# Reshaping a minibinder against nucleoside 2-deoxyribosyltransferase

The surface that the binder covered on nucleoside 2-deoxyribosyltransferase from Candidatus Paceibacterota was mostly helical, mixing aromatic and aliphatic side chains with polar and charged ones. The binder, an 89-residue miniprotein, met it with two helices, chiefly the second.

Target sequence: MKAFFTGSPRALKDYTAEHQQIYEAISRCGFTHLSDLVIKADPVAFYEKTNDEVFCHYKDTIECLKKADVLIAEISFHSLSMGYLVEKALGMNKPVIVLHQKNLTPFFFTGIENERLQIVAYDQSNVFEVVKNSLEYALTKQDVRFDFFVSSKISQFLDLVARVKKVPRSVYLRTLIERDMQTPEMKELIEANN

Starting binder sequence: GARARLRELQRAFYELVAIFRALQSEAREIEREAEEERERGGGDSEEEEERRERLEEIREELEIVERAMFMILHELAKLEYQIDEEERQ

Predicted structure:
Amino acid sequence: MKAFFTGSPRALKDYTAEHQQIYEAISRCGFTHLSDLVIKADPVAFYEKTNDEVFCHYKDTIECLKKADVLIAEISFHSLSMGYLVEKALGMNKPVIVLHQKNLTPFFFTGIENERLQIVAYDQSNVFEVVKNSLEYALTKQDVRFDFFVSSKISQFLDLVARVKKVPRSVYLRTLIERDMQTPEMKELIEANN
Amino acid sequence: GARARLRELQRAFYELVAIFRALQSEAREIEREAEEERERGGGDSEEEEERRERLEEIREELEIVERAMFMILHELAKLEYQIDEEERQ
Repeated sequence: MKAFFTGSPRALKDYTAEHQQIYEAISRCGFTHLSDLVIKADPVAFYEKTNDEVFCHYKDTIECLKKADVLIAEISFHSLSMGYLVEKALGMNKPVIVLHQKNLTPFFFTGIENERLQIVAYDQSNVFEVVKNSLEYALTKQDVRFDFFVSSKISQFLDLVARVKKVPRSVYLRTLIERDMQTPEMKELIEANN
Repeated sequence: GARARLRELQRAFYELVAIFRALQSEAREIEREAEEERERGGGDSEEEEERRERLEEIREELEIVERAMFMILHELAKLEYQIDEEERQ
């Protein structure tokens, strides 16, 4: 599982300890970091970037987001760039965890109705537990919508099975695929392409 | 002042976001139409070439808009940092 952890640029100077604690907590949960810039960032160097360096920085950020299984963002102090990143991640159907210190609620995000978005308070005493629980919940929101056409014969069969077994058509299909995934042949295929 | 410039940059950014989203929506629609035609076994090679060309144009336009958006995001970040530092002192 790959994590993209980042923080508000407004916090780079003052939140070094918080960023390090969250970074370590994510690693302890078994996630591989896509970037360590948030814990290595030099605020002076960040703001002195040339136009080409700025473009490359944000392109790299978007590439990390595309590769990520989850975005974790520390947003005790909101900025437009963090808002853009969160919205972009949700548009990619990525789970997003917004972490903020108690009493620094990022109200800009509380109005977003998206089941993939978590907004969670933390402090020094509970950061590991908060990160762990948030990541566990985020993994349950990785489901994707998949649409395809079926023949009328398949459609009629699915209708029949749904009536007889008293399960939704989608549940039946998911169960069939999940069973195939558990066969020795498919487990070997998955492991070889890991 | 600095706050007036901040609001001006924020407005410009959101205008670019709207353009970016419109281009993405057009690309998704073109891709959906292409997939539906492949599933039905149909497909005119001229129509496929036209869709490919438009998708290429959209990709180029998205890059231009995205570059502008990133430049504004960075200017906003610098301005926000300056305001925070001034208020901290």

Every structure and binding effect described here was predicted by computation, not measured. Each design was made from the running best, initially the starting sequence.

## 1. E80R

This change reversed the charge of binder Glu80, which lay against target Ser79. Judged against the running best, it conferred no real change in predicted binding and was not kept. The arginine met target Arg10, where repulsion may have offset any benefit of contact.

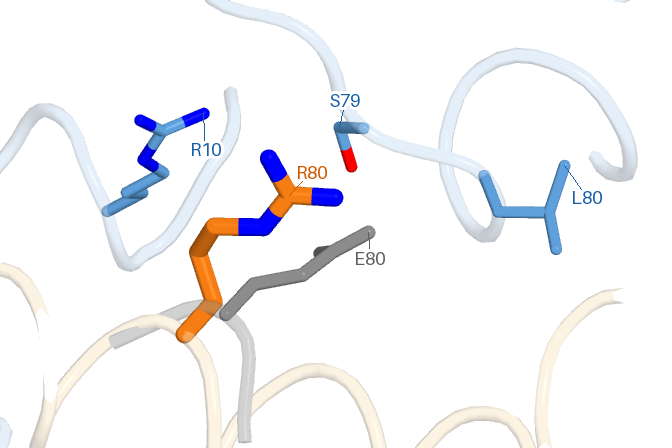
E80R beside target Arg10, Ser79 and Leu80, with the old side chain gray, the new one orange and target residues blue. Dashes in these pictures mark polar contacts in a single prediction; only those that persist from model to model count as bonds in the text.

## 2. M71V

Binder Met71 touched target Asn51, Val54 and Phe55. Carrying M71V, the binder was predicted to attach about as firmly, and methionine stayed. Valine reached only Asn51, suggesting that the longer side chain's other contacts contributed little.

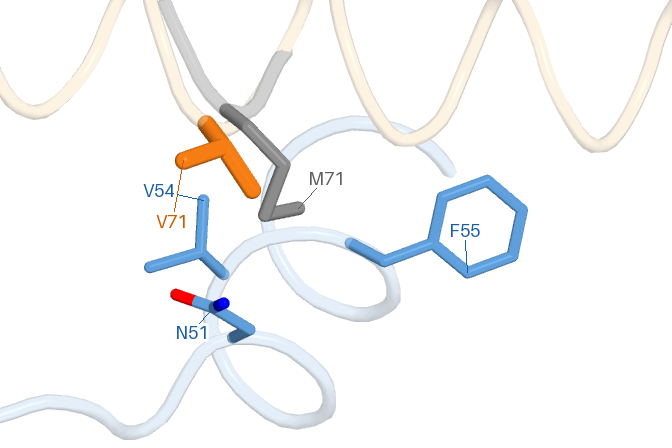
M71V with target Asn51, Val54 and Phe55.

## 3. F13L, R40A, R67H and L73Y

Binder Phe13 and Leu73 shared target Leu80 and Tyr84, with Leu73 also meeting target Tyr58 and Ser81. Binder Arg67 formed a salt bridge with target Asp52, while binder Arg40 grazed target Phe149. Modeling suggested that these changes greatly loosened binding, and they were dropped.

The binder could not be placed reliably. A bulky, polar-tipped tyrosine may have fitted poorly in leucine's place, but any of the changes could have contributed.

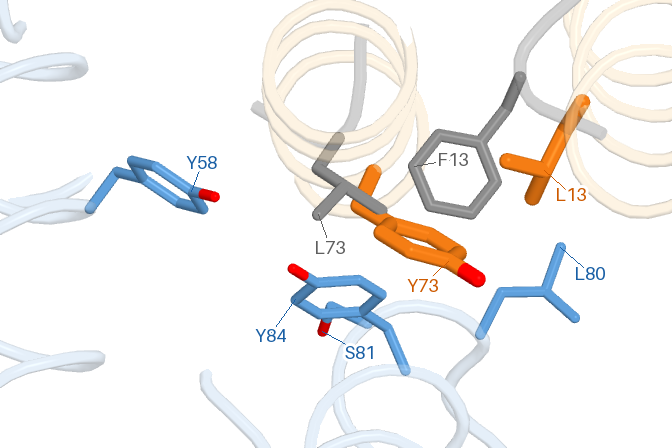
L73Y and F13L with target Tyr58, Leu80, Ser81 and Tyr84.

## 4. E39D, E63F, F70L and E85V

Binder Phe70 rested against target Phe55, Tyr58 and Lys59. Among the binder's glutamates, Glu85 paired with target Lys13, Glu39 brushed target Phe149, and Glu63 had no stable partner. The predicted outcome was a loss of binding, so the starting design stood. No dependable arrangement emerged; losing Phe70's broad aromatic face was one plausible cause.

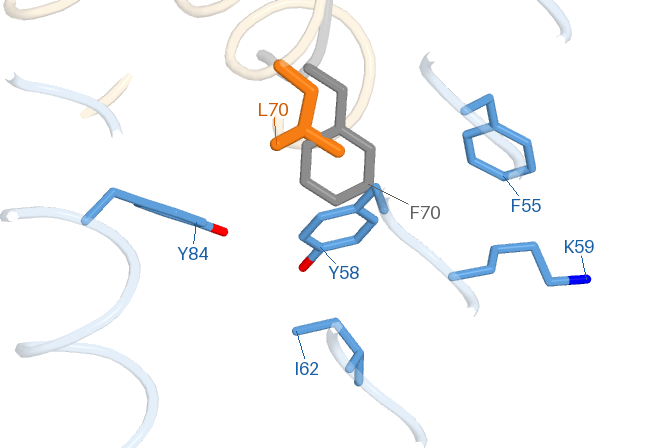
F70L with target Phe55, Tyr58 and Lys59.

## 5. F13I and F20R

On the binder's first helix, Phe13 covered target Leu80 and Tyr84, and Phe20 just reached target Lys88. Given both changes, the model expected diminished binding, and neither was kept.

Ile13 made no lasting contact, and Arg20 only skimmed target Tyr84 and Glu87. Binder Tyr14 also left target Leu80, and binder Phe70 shifted from target Phe55 toward His57. Poorer hydrophobic coverage probably outweighed the contacts gained elsewhere.

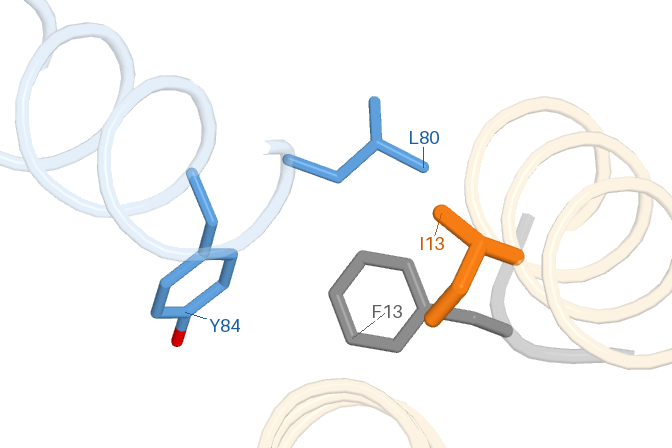
F13I with target Leu80 and Tyr84.

## 6. Y81M

Binder Tyr81, late in the second helix, leaned on target Tyr47. With Y81M installed, the design was predicted to be a superior binder and became the running best.

Methionine settled against target Pro9 and Phe46, as did binder Ala77. Exchanging a rigid ring for a flexible side chain may have let this end of the helix sit closer.

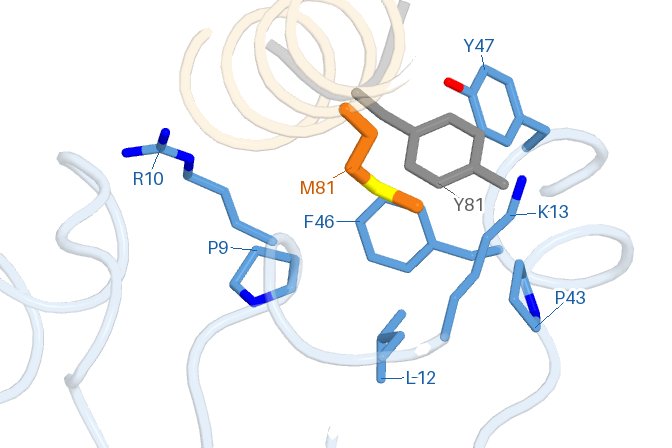
Y81M with target Pro9, Phe46 and Tyr47.

## 7. F70K

Binder Phe70 now contacted target Phe55, Tyr58, Lys59 and Tyr84. Judged against the running best, F70K conferred greatly diminished predicted binding and was discarded.

The binder's placement became uncertain. Lysine probably both sacrificed aromatic packing and brought a positive charge into a largely nonpolar site beside target Lys59.

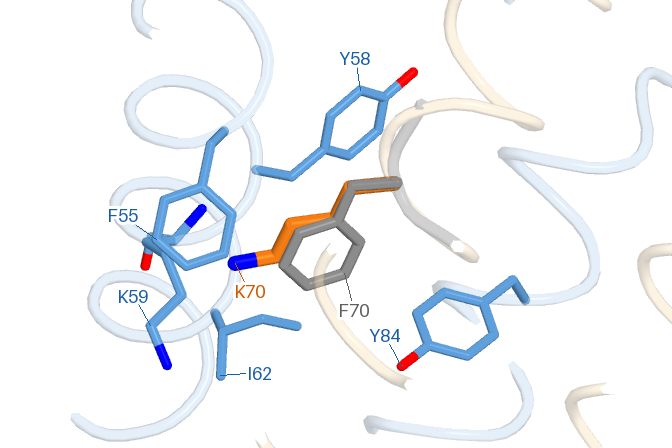
F70K laid onto the earlier design's pose, with target Phe55, Tyr58, Lys59 and Tyr84.

## 8. E35F and E66L

Binder Glu35 had no regular target partner, whereas binder Glu66 formed a salt bridge with target Lys59. Carrying both changes, the binder was expected to attach more firmly, and this became the running best.

Phe35 found target Phe149 and Val150, outside the main site, while Leu66 only grazed target Tyr84. Binder Arg32 and Glu63 gained contact with target Phe149 and Phe55, respectively. New nonpolar contact may have outweighed the lost salt bridge, although neither change was tested alone.

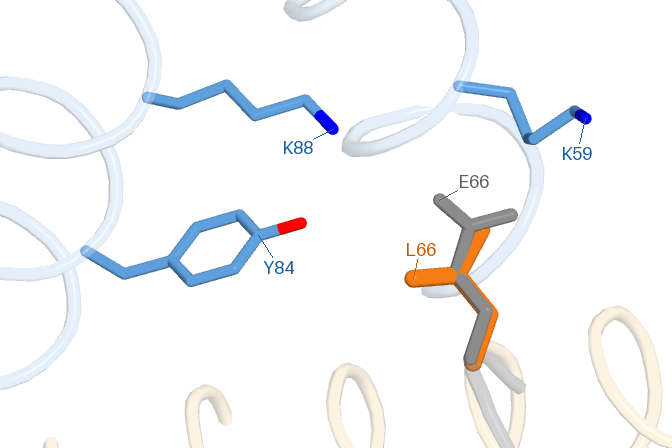
E66L with target Lys59, Tyr84 and Lys88.

## 9. F35L and A77M

Binder Phe35 lay on target Phe149 and Val150, and binder Ala77 on target Pro9 and Phe46. The modeled complex suggested that the changes loosened binding, so both were dropped.

Leu35 retained only Phe149. Met77 added target Arg10 and Ser79, but binder Glu80 lost a hydrogen bond to that serine. Either disturbance might have explained the result.

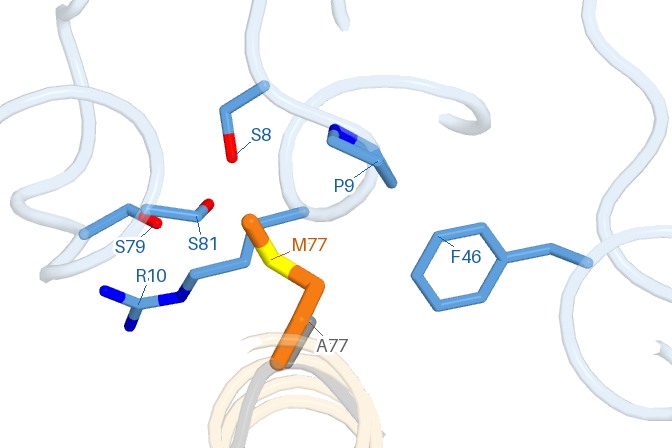
A77M with target Pro9, Arg10, Phe46 and Ser79.

## 10. F13I and F35V

These changes replaced binder Phe13, against target Leu80 and Tyr84, and binder Phe35, against target Phe149 and Val150. The computed outcome was a large loss of binding, and both rings stayed.

There was no trustworthy complex to inspect. Smaller, beta-branched residues offer less surface and can suit helices less well, which may have mattered at both positions.

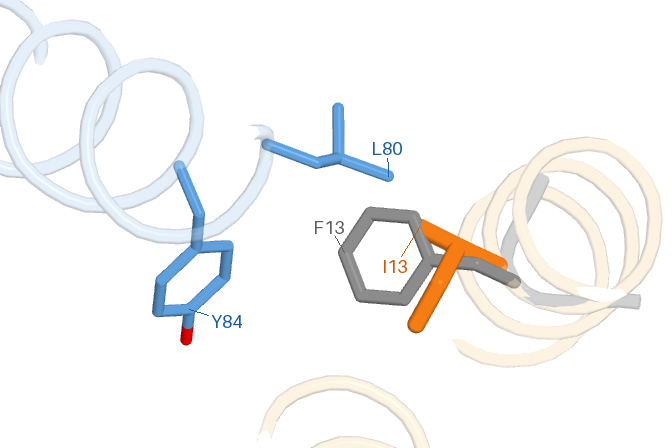
F13I laid onto the earlier design's pose, with target Leu80 and Tyr84.

## 11. H74K and L76K

Binder His74 hydrogen-bonded to the backbone of target Phe46 and also touched target Lys49 and Val54; binder Leu76 met target Leu80. With both lysines installed, the design was predicted to be a far inferior binder and was set aside. Its position was unresolved, but burying charges against nonpolar side chains was a likely cost.

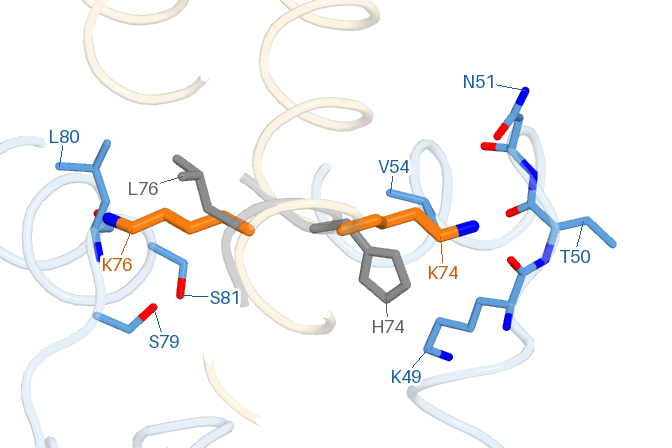
H74K and L76K laid onto the earlier design's pose, with target Lys49, Val54 and Leu80.

## 12. Q24K, L76A, A77E and M81K

Binder Ala77 and Met81 both touched target Pro9 and Phe46, binder Leu76 touched target Leu80, and binder Gln24 had no consistent contact. Given these changes, the model expected improved binding, and all were carried forward.

Glu77 kept alanine's partners and hydrogen-bonded to target Ser79 and Ser81. Lys81 lay against target Arg10 and Tyr47, Ala76 still reached target Leu80, and Lys24 remained unengaged. Binder Gln10 and Tyr14 joined in on target Leu80, although binder His74 lost its backbone hydrogen bond. Serine hydroxyls are good donors to a carboxylate, making Glu77 a plausible contributor, but its effect was not isolated.

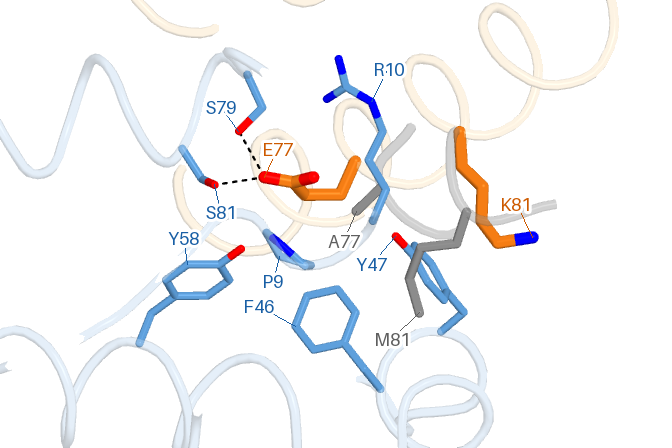
A77E and M81K with target Pro9, Arg10, Tyr47, Ser79 and Ser81.

## 13. G41N and E80N

Binder Gly41 sat in a loop without stable target contact; binder Glu80 now touched target Ser79 and formed a salt bridge with target Arg10. Judged against the running best, the changes left predicted binding much the same and were not adopted. Asn80 still touched Arg10 and Asn41 remained free, so that bridge appeared dispensable.

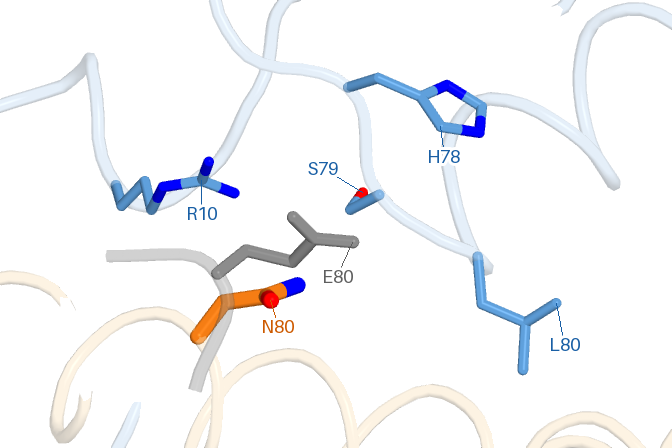
E80N with target Arg10 and Ser79.

## 14. M71I

Binder Met71 now contacted target Asn51 and Val54. Carrying M71I, the binder was predicted to attach with similar firmness, and the running best stood. Like valine, isoleucine kept only Asn51, again suggesting a tolerant position. New hydrogen bonds between binder Glu39 and target Ser152 brought no evident gain.

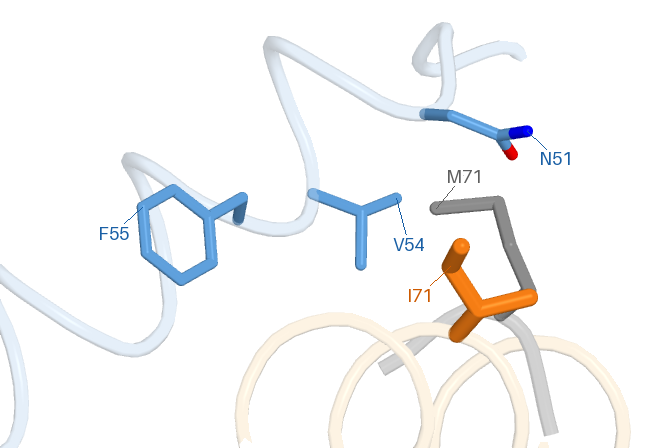
M71I with target Asn51, Val54 and Phe55.

## 15. F35H, E63F, R67V and E80Q

Binder Arg67 paired with target Asp52 and lay on target Phe55, which binder Glu63 brushed. Binder Glu80 paired with target Arg10, while binder Phe35 no longer held a steady contact. Modeling suggested that the changes greatly loosened binding, and they were rejected.

No reliable placement remained. Since position 80 had tolerated an amide, suspicion fell more on losing Arg67 or adding Phe63, though the cause stayed open.

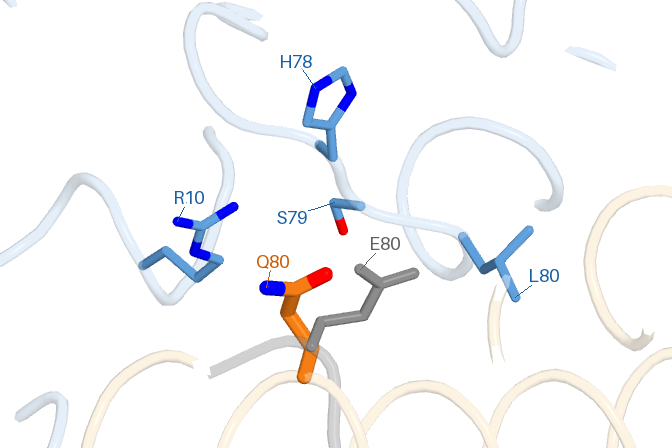
E80Q with target Arg10 and Ser79.

## 16. E77R

Binder Glu77 touched target Pro9 and Phe46 and hydrogen-bonded to target Ser79 and Ser81. The predicted outcome of E77R was a loss of binding, so glutamate stayed.

Arginine hydrogen-bonded to target Tyr58 and Ser81 but gave up Pro9 and Ser79. Hydrogen bonding alone thus seemed insufficient; this site, near target Arg10, probably preferred a smaller, negative group.

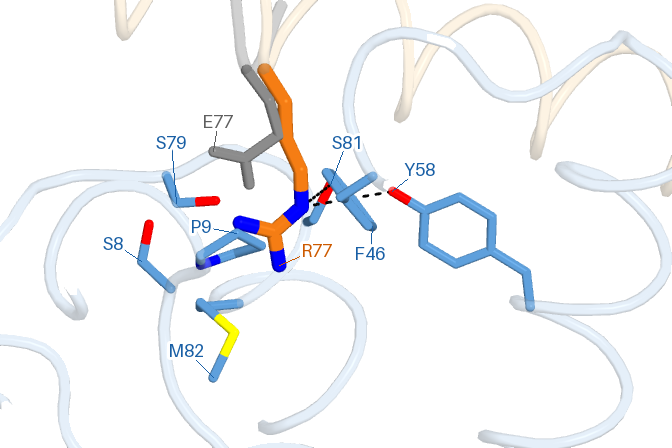
E77R with target Pro9, Tyr58, Ser79 and Ser81.

## 17. L62M and K78I

Binder Leu62 lacked a stable target contact, and binder Lys78 rested on target Tyr47. With both changes installed, the design was predicted to be a roughly equivalent binder and was not retained. Met62 found no partner and Ile78 scarcely reached Tyr47, suggesting that this contact mattered little.

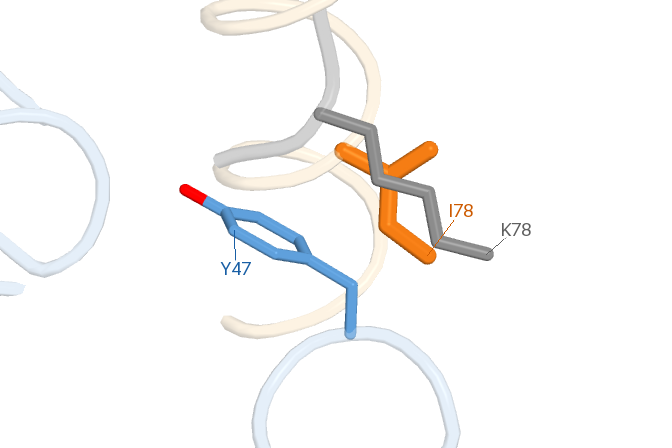
K78I with target Tyr47.

## 18. L66M, R67Y, E77D and D84E

Binder Arg67 and Asp84 paired with target Asp52 and Arg10, respectively. Binder Glu77 bonded to target Ser79 and Ser81, and binder Leu66 was unengaged. Given these changes, the model expected essentially unaltered binding, and none was kept.

Asp77 retained the Ser81 bond and Glu84 the Arg10 bridge. Tyr67 lost Asp52 but still covered target Phe55, and Met66 grazed target Lys59 and Ile62. The conserved acids, plus a new bridge between binder Glu63 and target Lys59, may have cushioned the losses.

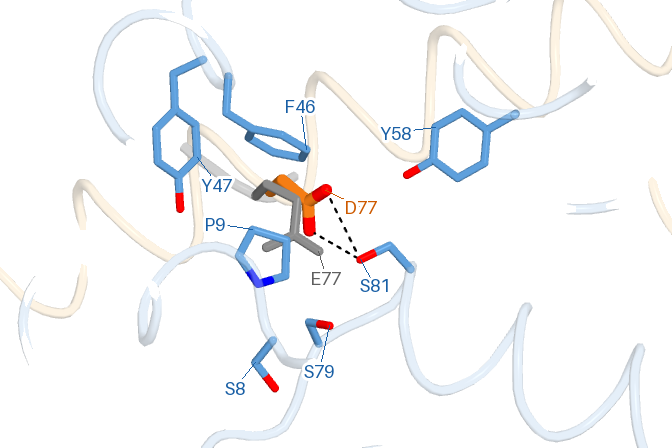
E77D with target Pro9, Ser79 and Ser81.

## What the target wanted

Design 12 was the overall best, with far better predicted binding than the start and a confidently modeled interface. It carried Q24K, E35F, E66L, L76A, A77E and Y81K, the last by way of methionine.

Final binder sequence: GARARLRELQRAFYELVAIFRALKSEAREIEREAFEERERGGGDSEEEEERRERLEEIREELEIVLRAMFMILHEAEKLEKQIDEEERQ

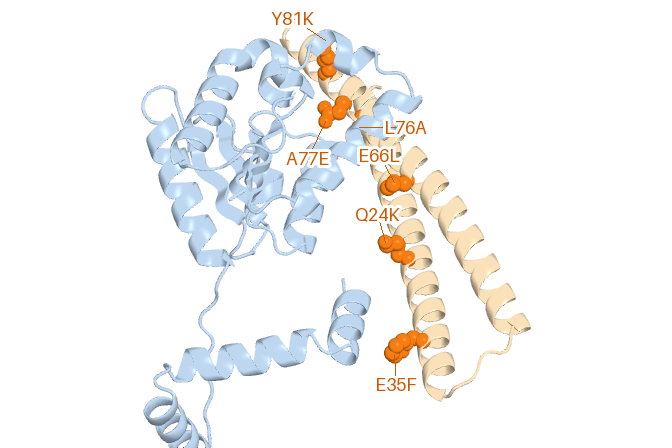
The final complex, with the target pale blue, the binder pale orange and side chains differing from the start as orange spheres.

The predictions favored a hydrophobic center: binder Phe70 against target Phe55 and Tyr58, and binder Phe13 and Leu73 against target Leu80 and Tyr84, with binder His74 beside target Phe46. Of these, only Phe70 was tested alone. Alongside that center, they favored an acid at binder position 77 facing target Ser79 and Ser81. Position 81 did better with methionine than tyrosine and also accommodated flexible lysine, while binder positions 71, 78 and 80 tolerated substitution.

The predictions argued against lysine at binder position 70 and arginine at 77. Less directly, through combined changes, they discouraged shrinking Phe13, Phe35 or Phe70, enlarging Leu73, and placing lysines at positions 74 and 76.